# Fitting an antibody Fv to a bacterial DUF2621 protein

The site on this bacterial DUF2621 family protein mixes greasy side chains with charged ones along a mostly helical surface. How can an antibody cover the nonpolar parts while leaving the charges with water or a suitable partner?

Target sequence: MEWHNETQQKFKTMLSIIPFFHRKMAEKLVSRKAENLAKERGASQIEESDVVKGFLSETPGVFKADMLSALEKAGFDYRKYE

Starting Fv: VH: QVQLVQSGAEVKKPGSSVKVSCKASGGSLSESIVSWVRQAPGQGLEWMGWIFMLADLANYAQKFQGRVIITADESSNTAYMELNSLKSEDTAVYYCAKVYTETPFDLIFGYGPVIDIWGQGTMVTVSS VL: DIVLTQTPLSLPVSLGDQASISCRSSQSLLDSKGGNYLHWYLQKPGQSPKLLIYKTSERYSGVPDRFSGSGSGTDFTLKISRVEAEDLGVYFCSQADYIIRFTFGAGTKLELK

Here is the predicted structure of the unmutated complex.
């Protein structure tokens, strides 16, 4: 499934904030979740809402603040999708 | 319930290789880590390495680096461990095991991983 | 690398006894988020290991409440309030680090006197 260009750039920025060792796992897990969410809404592209929801829906509570900070640093407006 | 079923016992000569399979049923391993642990007769448990299937990403214990190859086939829900240059001290039961976390994203943070489901074990005997 | 030291290596008991098994880590297992990632397994003769306790004190599904875990940092304990015949076997403590590398203690054999 194709990505919206701006969303893909923000996702790459988000990944660069994740410690190197865990980055590939994060890339694959979030990409799969975002693609599934895009399919569920009948879309042809992965968009910002899919990625934000993908990161937030499964983030452990103890890491939620760290995740919100990273999303904001990457340019995601996560409050739009709450 | 996920179940892990391993390939059968093997007898090998020193210097040869063995490849053990680990097939899951009752659930997908694609977003999971599958770990390999061995136990020599009368001895404790020794971690060898793991694979994260979705990313084809493997991590190996330093002791086995260069001798062990852990692979997976997502379409068949099967993991493999190959151990090369076998010696008599490699005689052991080899287990595959699934790593549990409360959510798949716990893996991203290294938060609380634990082995919860073990295969039945595969005896590998290395003798001349 | 983290080393887990179990004591005792052999623990003879009578059925109905209380049993206590110690695991000491060479480094603190307390993370910056307050978690302690020490786990306990039981391996009965001829069987694969089975998870008993994870994250120091959480009983795995189906584990009887006579099993309890406690501790923090470097010192951890598994207790069995009343030993039953099905509890006999070898107990291992285990941990995983931030890159998910597992280590195991040497084991404690719980056996009848």

All structures and outcomes here are computed, and none has been confirmed by experiment. Numbering runs sequentially along each chain, not by an antibody scheme. Each step mutates the current lead, initially the starting Fv, and is compared with it.

## Step 1: VH W50->M, A55->Q and F105->N

In CDR-H2, VH W50 rests on target F21, and VH A55 on target K24 and K28. In CDR-H3, VH F105 lies against target L29, V30, G54, F55 and E58. What does replacing all three do to predicted affinity?

It lowers it sharply, and the variant cannot be placed reliably on the target. Losing two aromatic rings is a plausible cause, but no single mutation can be blamed.

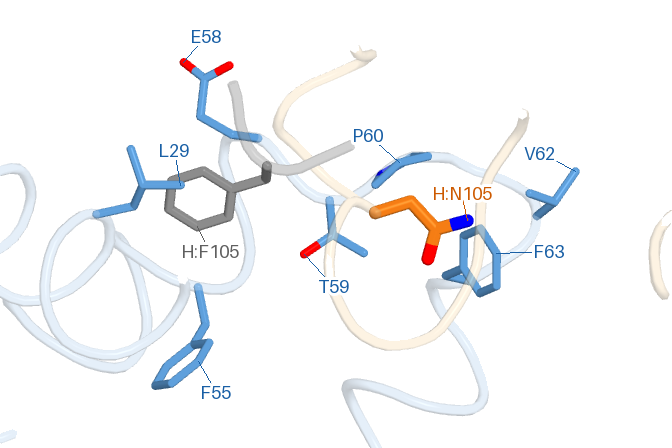
VH F105->N, with the variant laid onto the earlier pose near target L29, F55 and E58; the old side chain is gray, the new one orange and the target blue. Only one of the repeated predictions is pictured each time, with dashes for its possible hydrogen bonds; some don't hold up in repeat predictions, and the text doesn't count them.

## Step 2: VH L57->Q

VH L57, in CDR-H2, only grazes target M25. Does modelled binding get worse or better with glutamine?

Better, and this variant becomes the current lead. VH Q57 hydrogen-bonds to the backbone of target F21, and VL K33 gains contact with target V62. An amide may make better use of this spot than a poorly engaged leucine.

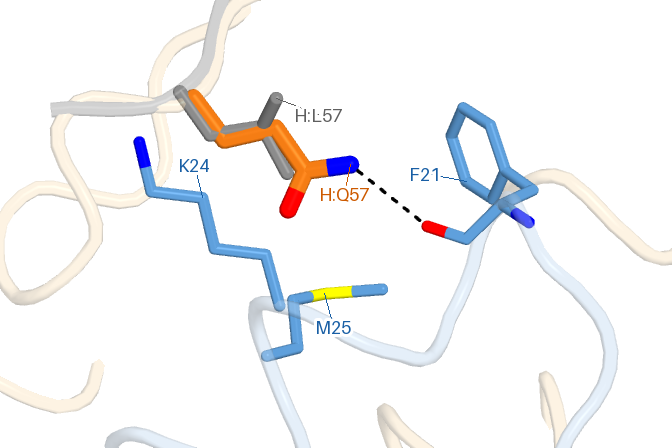
VH L57->Q beside target F21, K24 and M25.

## Step 3: VL Y98->T

VL Y98, in CDR-L3, leans on target H22 and makes a backbone hydrogen bond to it. Is threonine predicted to be a favourable change?

No, it is unfavourable. The hydrogen bond survives but the packing disappears, probably because threonine is too short to stand in for the ring.

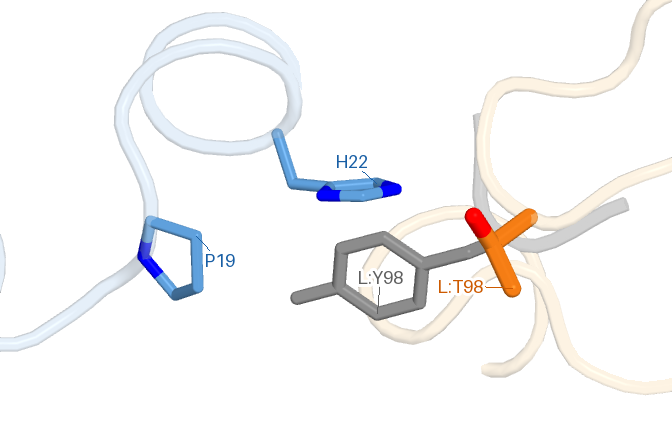
VL Y98->T beside target P19 and H22.

## Step 4: VH Q57->L, VH Y100->H and VL Y98->S

VH Q57 bonds to the backbone of target F21, VH Y100 in CDR-H3 has no lasting target contact, and VL Y98 meets target H22. Do these mutations do anything to computed binding?

Not really, and the current lead stays. VH L57 again skims target M25, VH H100 finds no steady partner, and VL S98 keeps only the backbone bond. VH P104 also loses target L29. The contacts do not explain why these losses cost so little, though the mutations may offset one another.

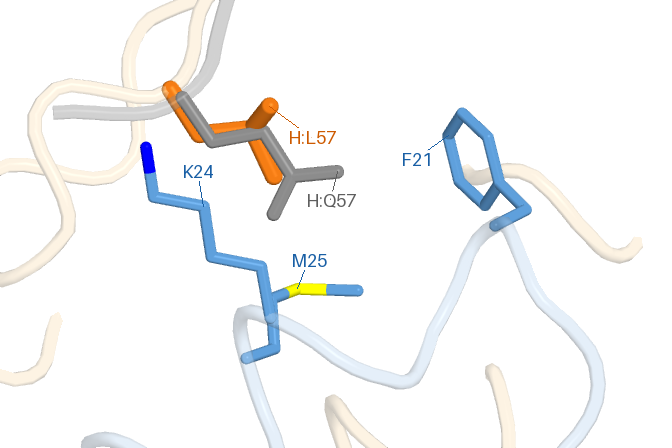
VH Q57->L beside target F21, K24 and M25.

## Step 5: VH F105->R

VH F105 covers target L29, V30, G54 and F55 and also touches the acidic E58. What does arginine do to predicted affinity?

It lowers it greatly. VH R105 packs only against target E58. A flexible, charged side chain seems a poor substitute for a ring on this largely nonpolar patch.

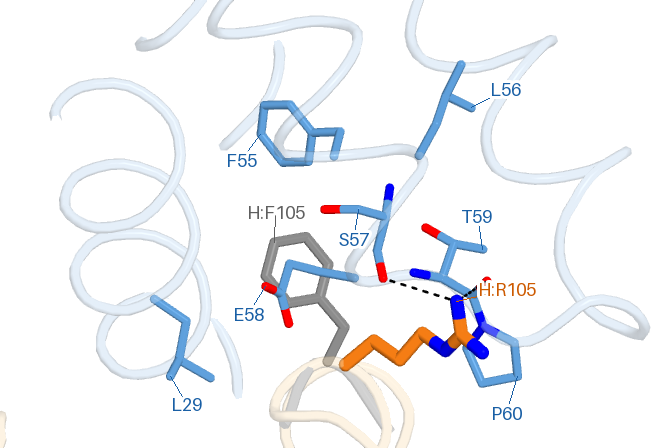
VH F105->R near target L29, F55, E58 and P60.

## Step 6: VH W50->Y, VH D106->W and VL Y98->S

VH W50 sits on target F21, VH D106 in CDR-H3 brushes target P60, and VL Y98 contacts target H22. Is modelled binding worse or better with this combination?

Much worse. VH Y50 now meets target M25 instead of F21, and VH N59 loses F21 too. VH W106 packs on target P60, while VL S98 retains just its backbone bond. Uncovering target F21 may be costly, but the three effects cannot be separated.

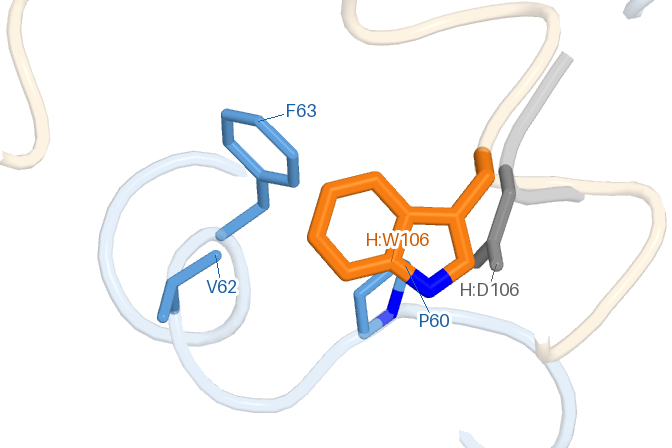
VH D106->W beside target P60, V62 and F63.

## Step 7: VH A55->L

The small VH A55 lies against target K24 and K28. Is leucine expected to favour binding?

No, it is unfavourable. VH L55 adds contact with target M25, but VH L54 loses target L29, and the hydrogen bonds from VH S30 to target R32 and from VH Q57 to target F21 vanish. The extra bulk probably nudges its neighbours out of place.

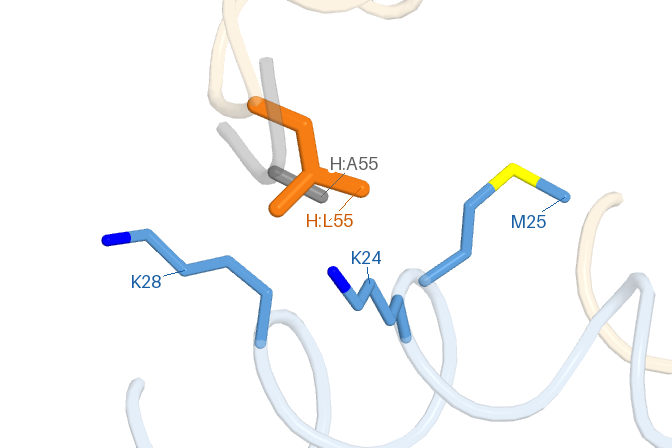
VH A55->L beside target K24, M25 and K28.

## Step 8: VH F52->L

VH F52, in CDR-H2, spans target M25 and L29. Does leucine do anything to predicted binding?

Yes, it strengthens it, giving a new current lead. VH L52 keeps only target M25. VH L107 picks up target L29 and VH T103 packs on target E58, while VH P104 and F109 lose target L29 and M67, respectively. The smaller side chain may let CDR-H3 settle into a better fit.

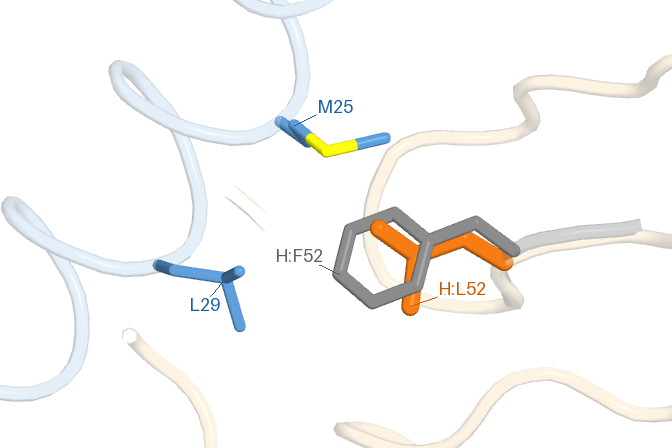
VH F52->L beside target M25 and L29.

## Step 9: VL D31->N

VL D31, in CDR-L1, has no persistent contact with the target. What does removing its charge do to computed affinity?

It lowers it steeply, although VL N31 has no steady contact either. VH S30, F105 and L107 lose target R32, K33 and L29, respectively, while VH P104 and F109 gain contacts. The cause is unclear, but the aspartate may help organise the loops.

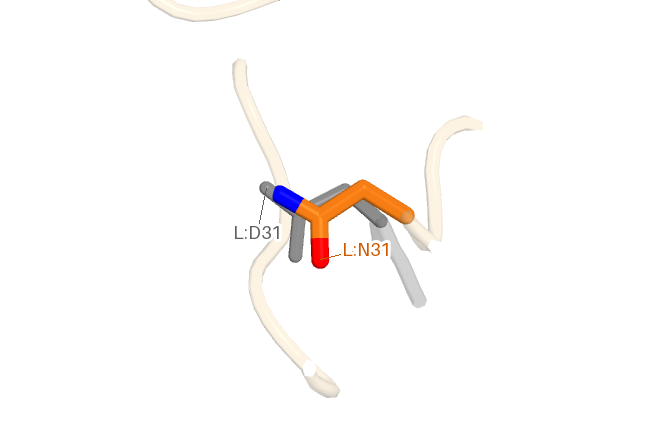
VL D31->N, with no target residue close enough to be drawn.

## Step 10: VH I33->L, VH D106->A and VL A96->N

VH I33 in CDR-H1 and VL A96 in CDR-L3 make no regular target contact, and VH D106 grazes target E58 and P60. Does predicted binding get worse or better?

Better, and all three mutations enter the current lead. Their contacts are essentially unchanged, and VH S30 loses its bond to target R32, so contacts do not explain the gain. Removing an acid near target E58 could ease repulsion, but that mutation is not tested alone.

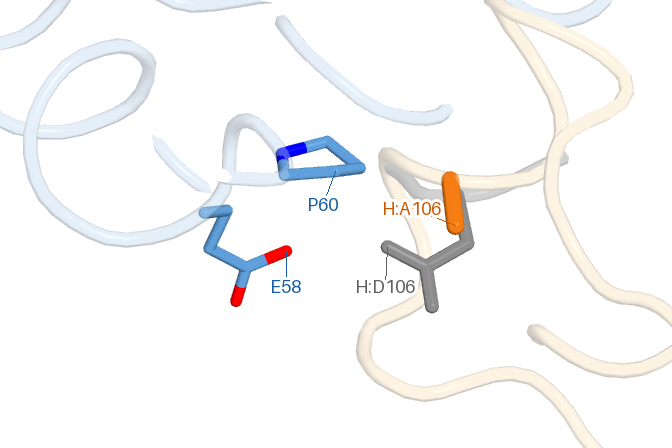
VH D106->A beside target E58 and P60.

## Step 11: VH L52->I

VH L52 nestles against target M25. Is its isomer, isoleucine, a favourable change in the model?

No, it is strongly unfavourable. VH I52 only skims target M25 and L29, although VH A55 gains target K24 and VH I108 gains target I18. Branching next to the backbone probably prevents the fit that leucine and phenylalanine achieve on the methionine.

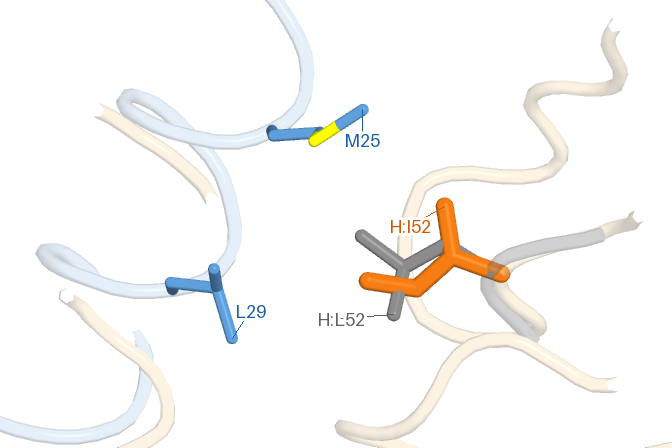
VH L52->I beside target M25 and L29.

## Step 12: VH F105->R

In the current lead, VH F105 touches target K33 as well as L29, V30, G54, F55 and E58. Does arginine do anything to predicted binding in this setting?

Yes, it weakens it severely. VH R105 forms a salt bridge with target E58, hydrogen-bonds to the backbones of target L29 and G54, and keeps much of the packing, though not with target F55. These polar bonds apparently cannot repay the cost of losing the ring and drawing a charge out of water.

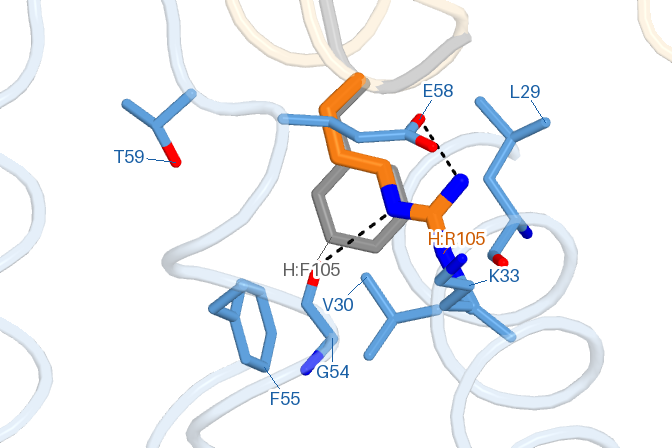
VH F105->R among target L29, V30, K33, G54, F55 and E58.

## Step 13: VL Y98->F

VL Y98 now makes only faint contact with target H22. What does dropping its hydroxyl do to expected affinity?

It leaves it about the same, so the current lead keeps tyrosine. VL F98 packs on target H22 and makes a backbone hydrogen bond to it. The hydroxyl appears dispensable.

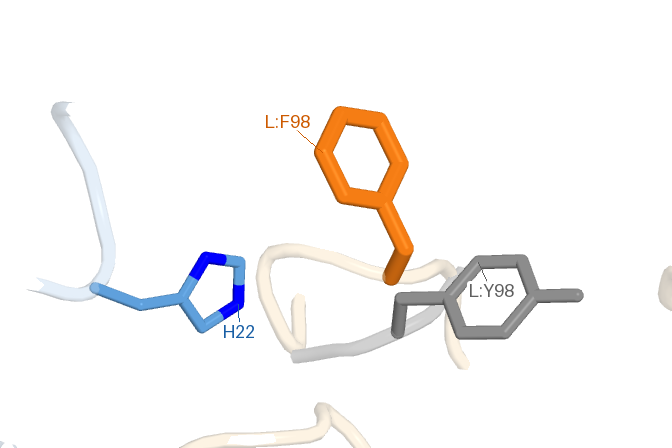
VL Y98->F beside target H22.

## Step 14: VH I108->N

VH I108, in CDR-H3, presses against target A26 and L29 and makes a backbone hydrogen bond to target H22. Is modelled binding worse or better with asparagine?

Far worse. The pose shifts, VH N108 ends up against target F63, and VH F105 loses target K33, G54 and F55. New contacts from VH L52 and T103 do not compensate. The nonpolar isoleucine probably anchors the loop in a way that an amide cannot.

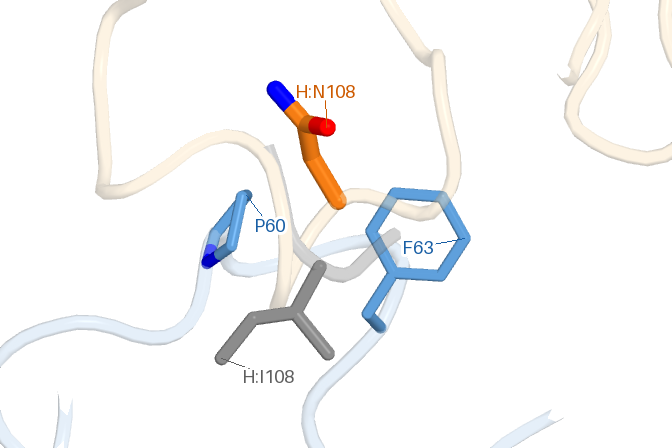
VH I108->N near target P60 and F63, with the old binder laid onto the new pose.

## Step 15: VH Y111->W

VH Y111, in CDR-H3, lies across target P60, V62 and F63. Is tryptophan predicted to be favourable?

It is neither favourable nor harmful, and tyrosine stays. VH W111 touches the same residues, suggesting that either ring covers this patch adequately.

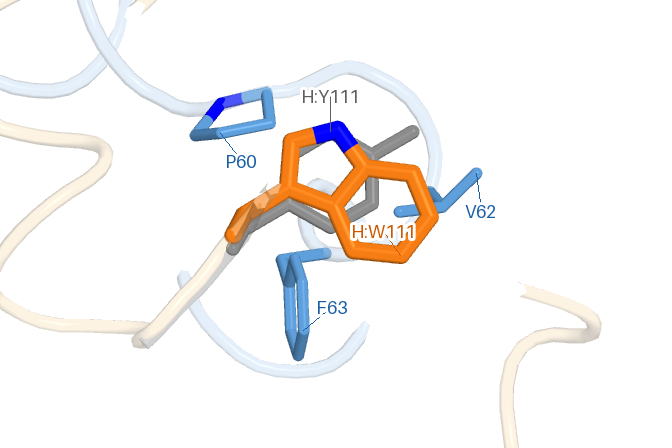
VH Y111->W beside target P60, V62 and F63.

## The resulting design

The best design comes from step 10 and carries VH I33->L, F52->L, L57->Q and D106->A, plus VL A96->N. It is predicted to bind far better than the starting Fv, with a confidently modelled interface.

Its sequence: VH: QVQLVQSGAEVKKPGSSVKVSCKASGGSLSESLVSWVRQAPGQGLEWMGWILMLADQANYAQKFQGRVIITADESSNTAYMELNSLKSEDTAVYYCAKVYTETPFALIFGYGPVIDIWGQGTMVTVSS VL: DIVLTQTPLSLPVSLGDQASISCRSSQSLLDSKGGNYLHWYLQKPGQSPKLLIYKTSERYSGVPDRFSGSGSGTDFTLKISRVEAEDLGVYFCSQNDYIIRFTFGAGTKLELK

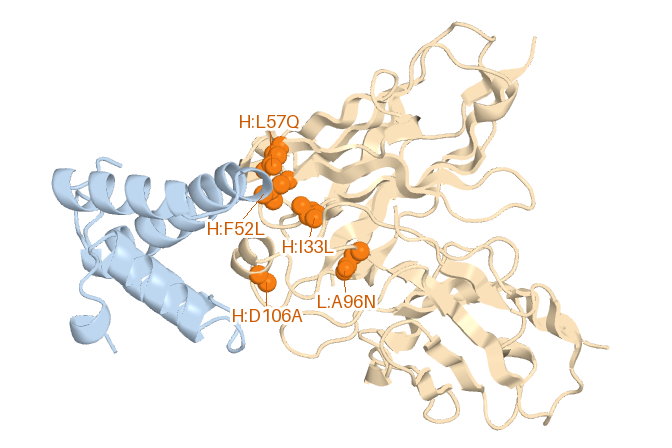
The whole final complex, with the target pale blue, the Fv pale orange and side chains that differ from the start as orange spheres.

## What this target wants

The predictions favour a nonpolar core supplied by CDR-H3: phenylalanine at VH 105 over target L29, V30 and F55, and isoleucine at VH 108 against target A26 and L29. VH F109 and Y111 cover the region around target P60 and F63, with tryptophan serving equally well at VH 111.

In CDR-H2, they favour leucine at VH 52 against target M25, a small residue at VH 55, and probably glutamine at VH 57 for the backbone of target F21. VH W50 also covers that phenylalanine, though it is never mutated alone. Near target H22, an aromatic ring at VL 98 looks safest. Salt bridges from VH E31 and E74 to target R32, and from VL K33 to target D66, complete the modelled interface but go untested.

The predictions argue against arginine at VH 105, asparagine at VH 108, isoleucine at VH 52 and added bulk at VH 55. They also favour keeping VL D31, despite its lack of steady target contact.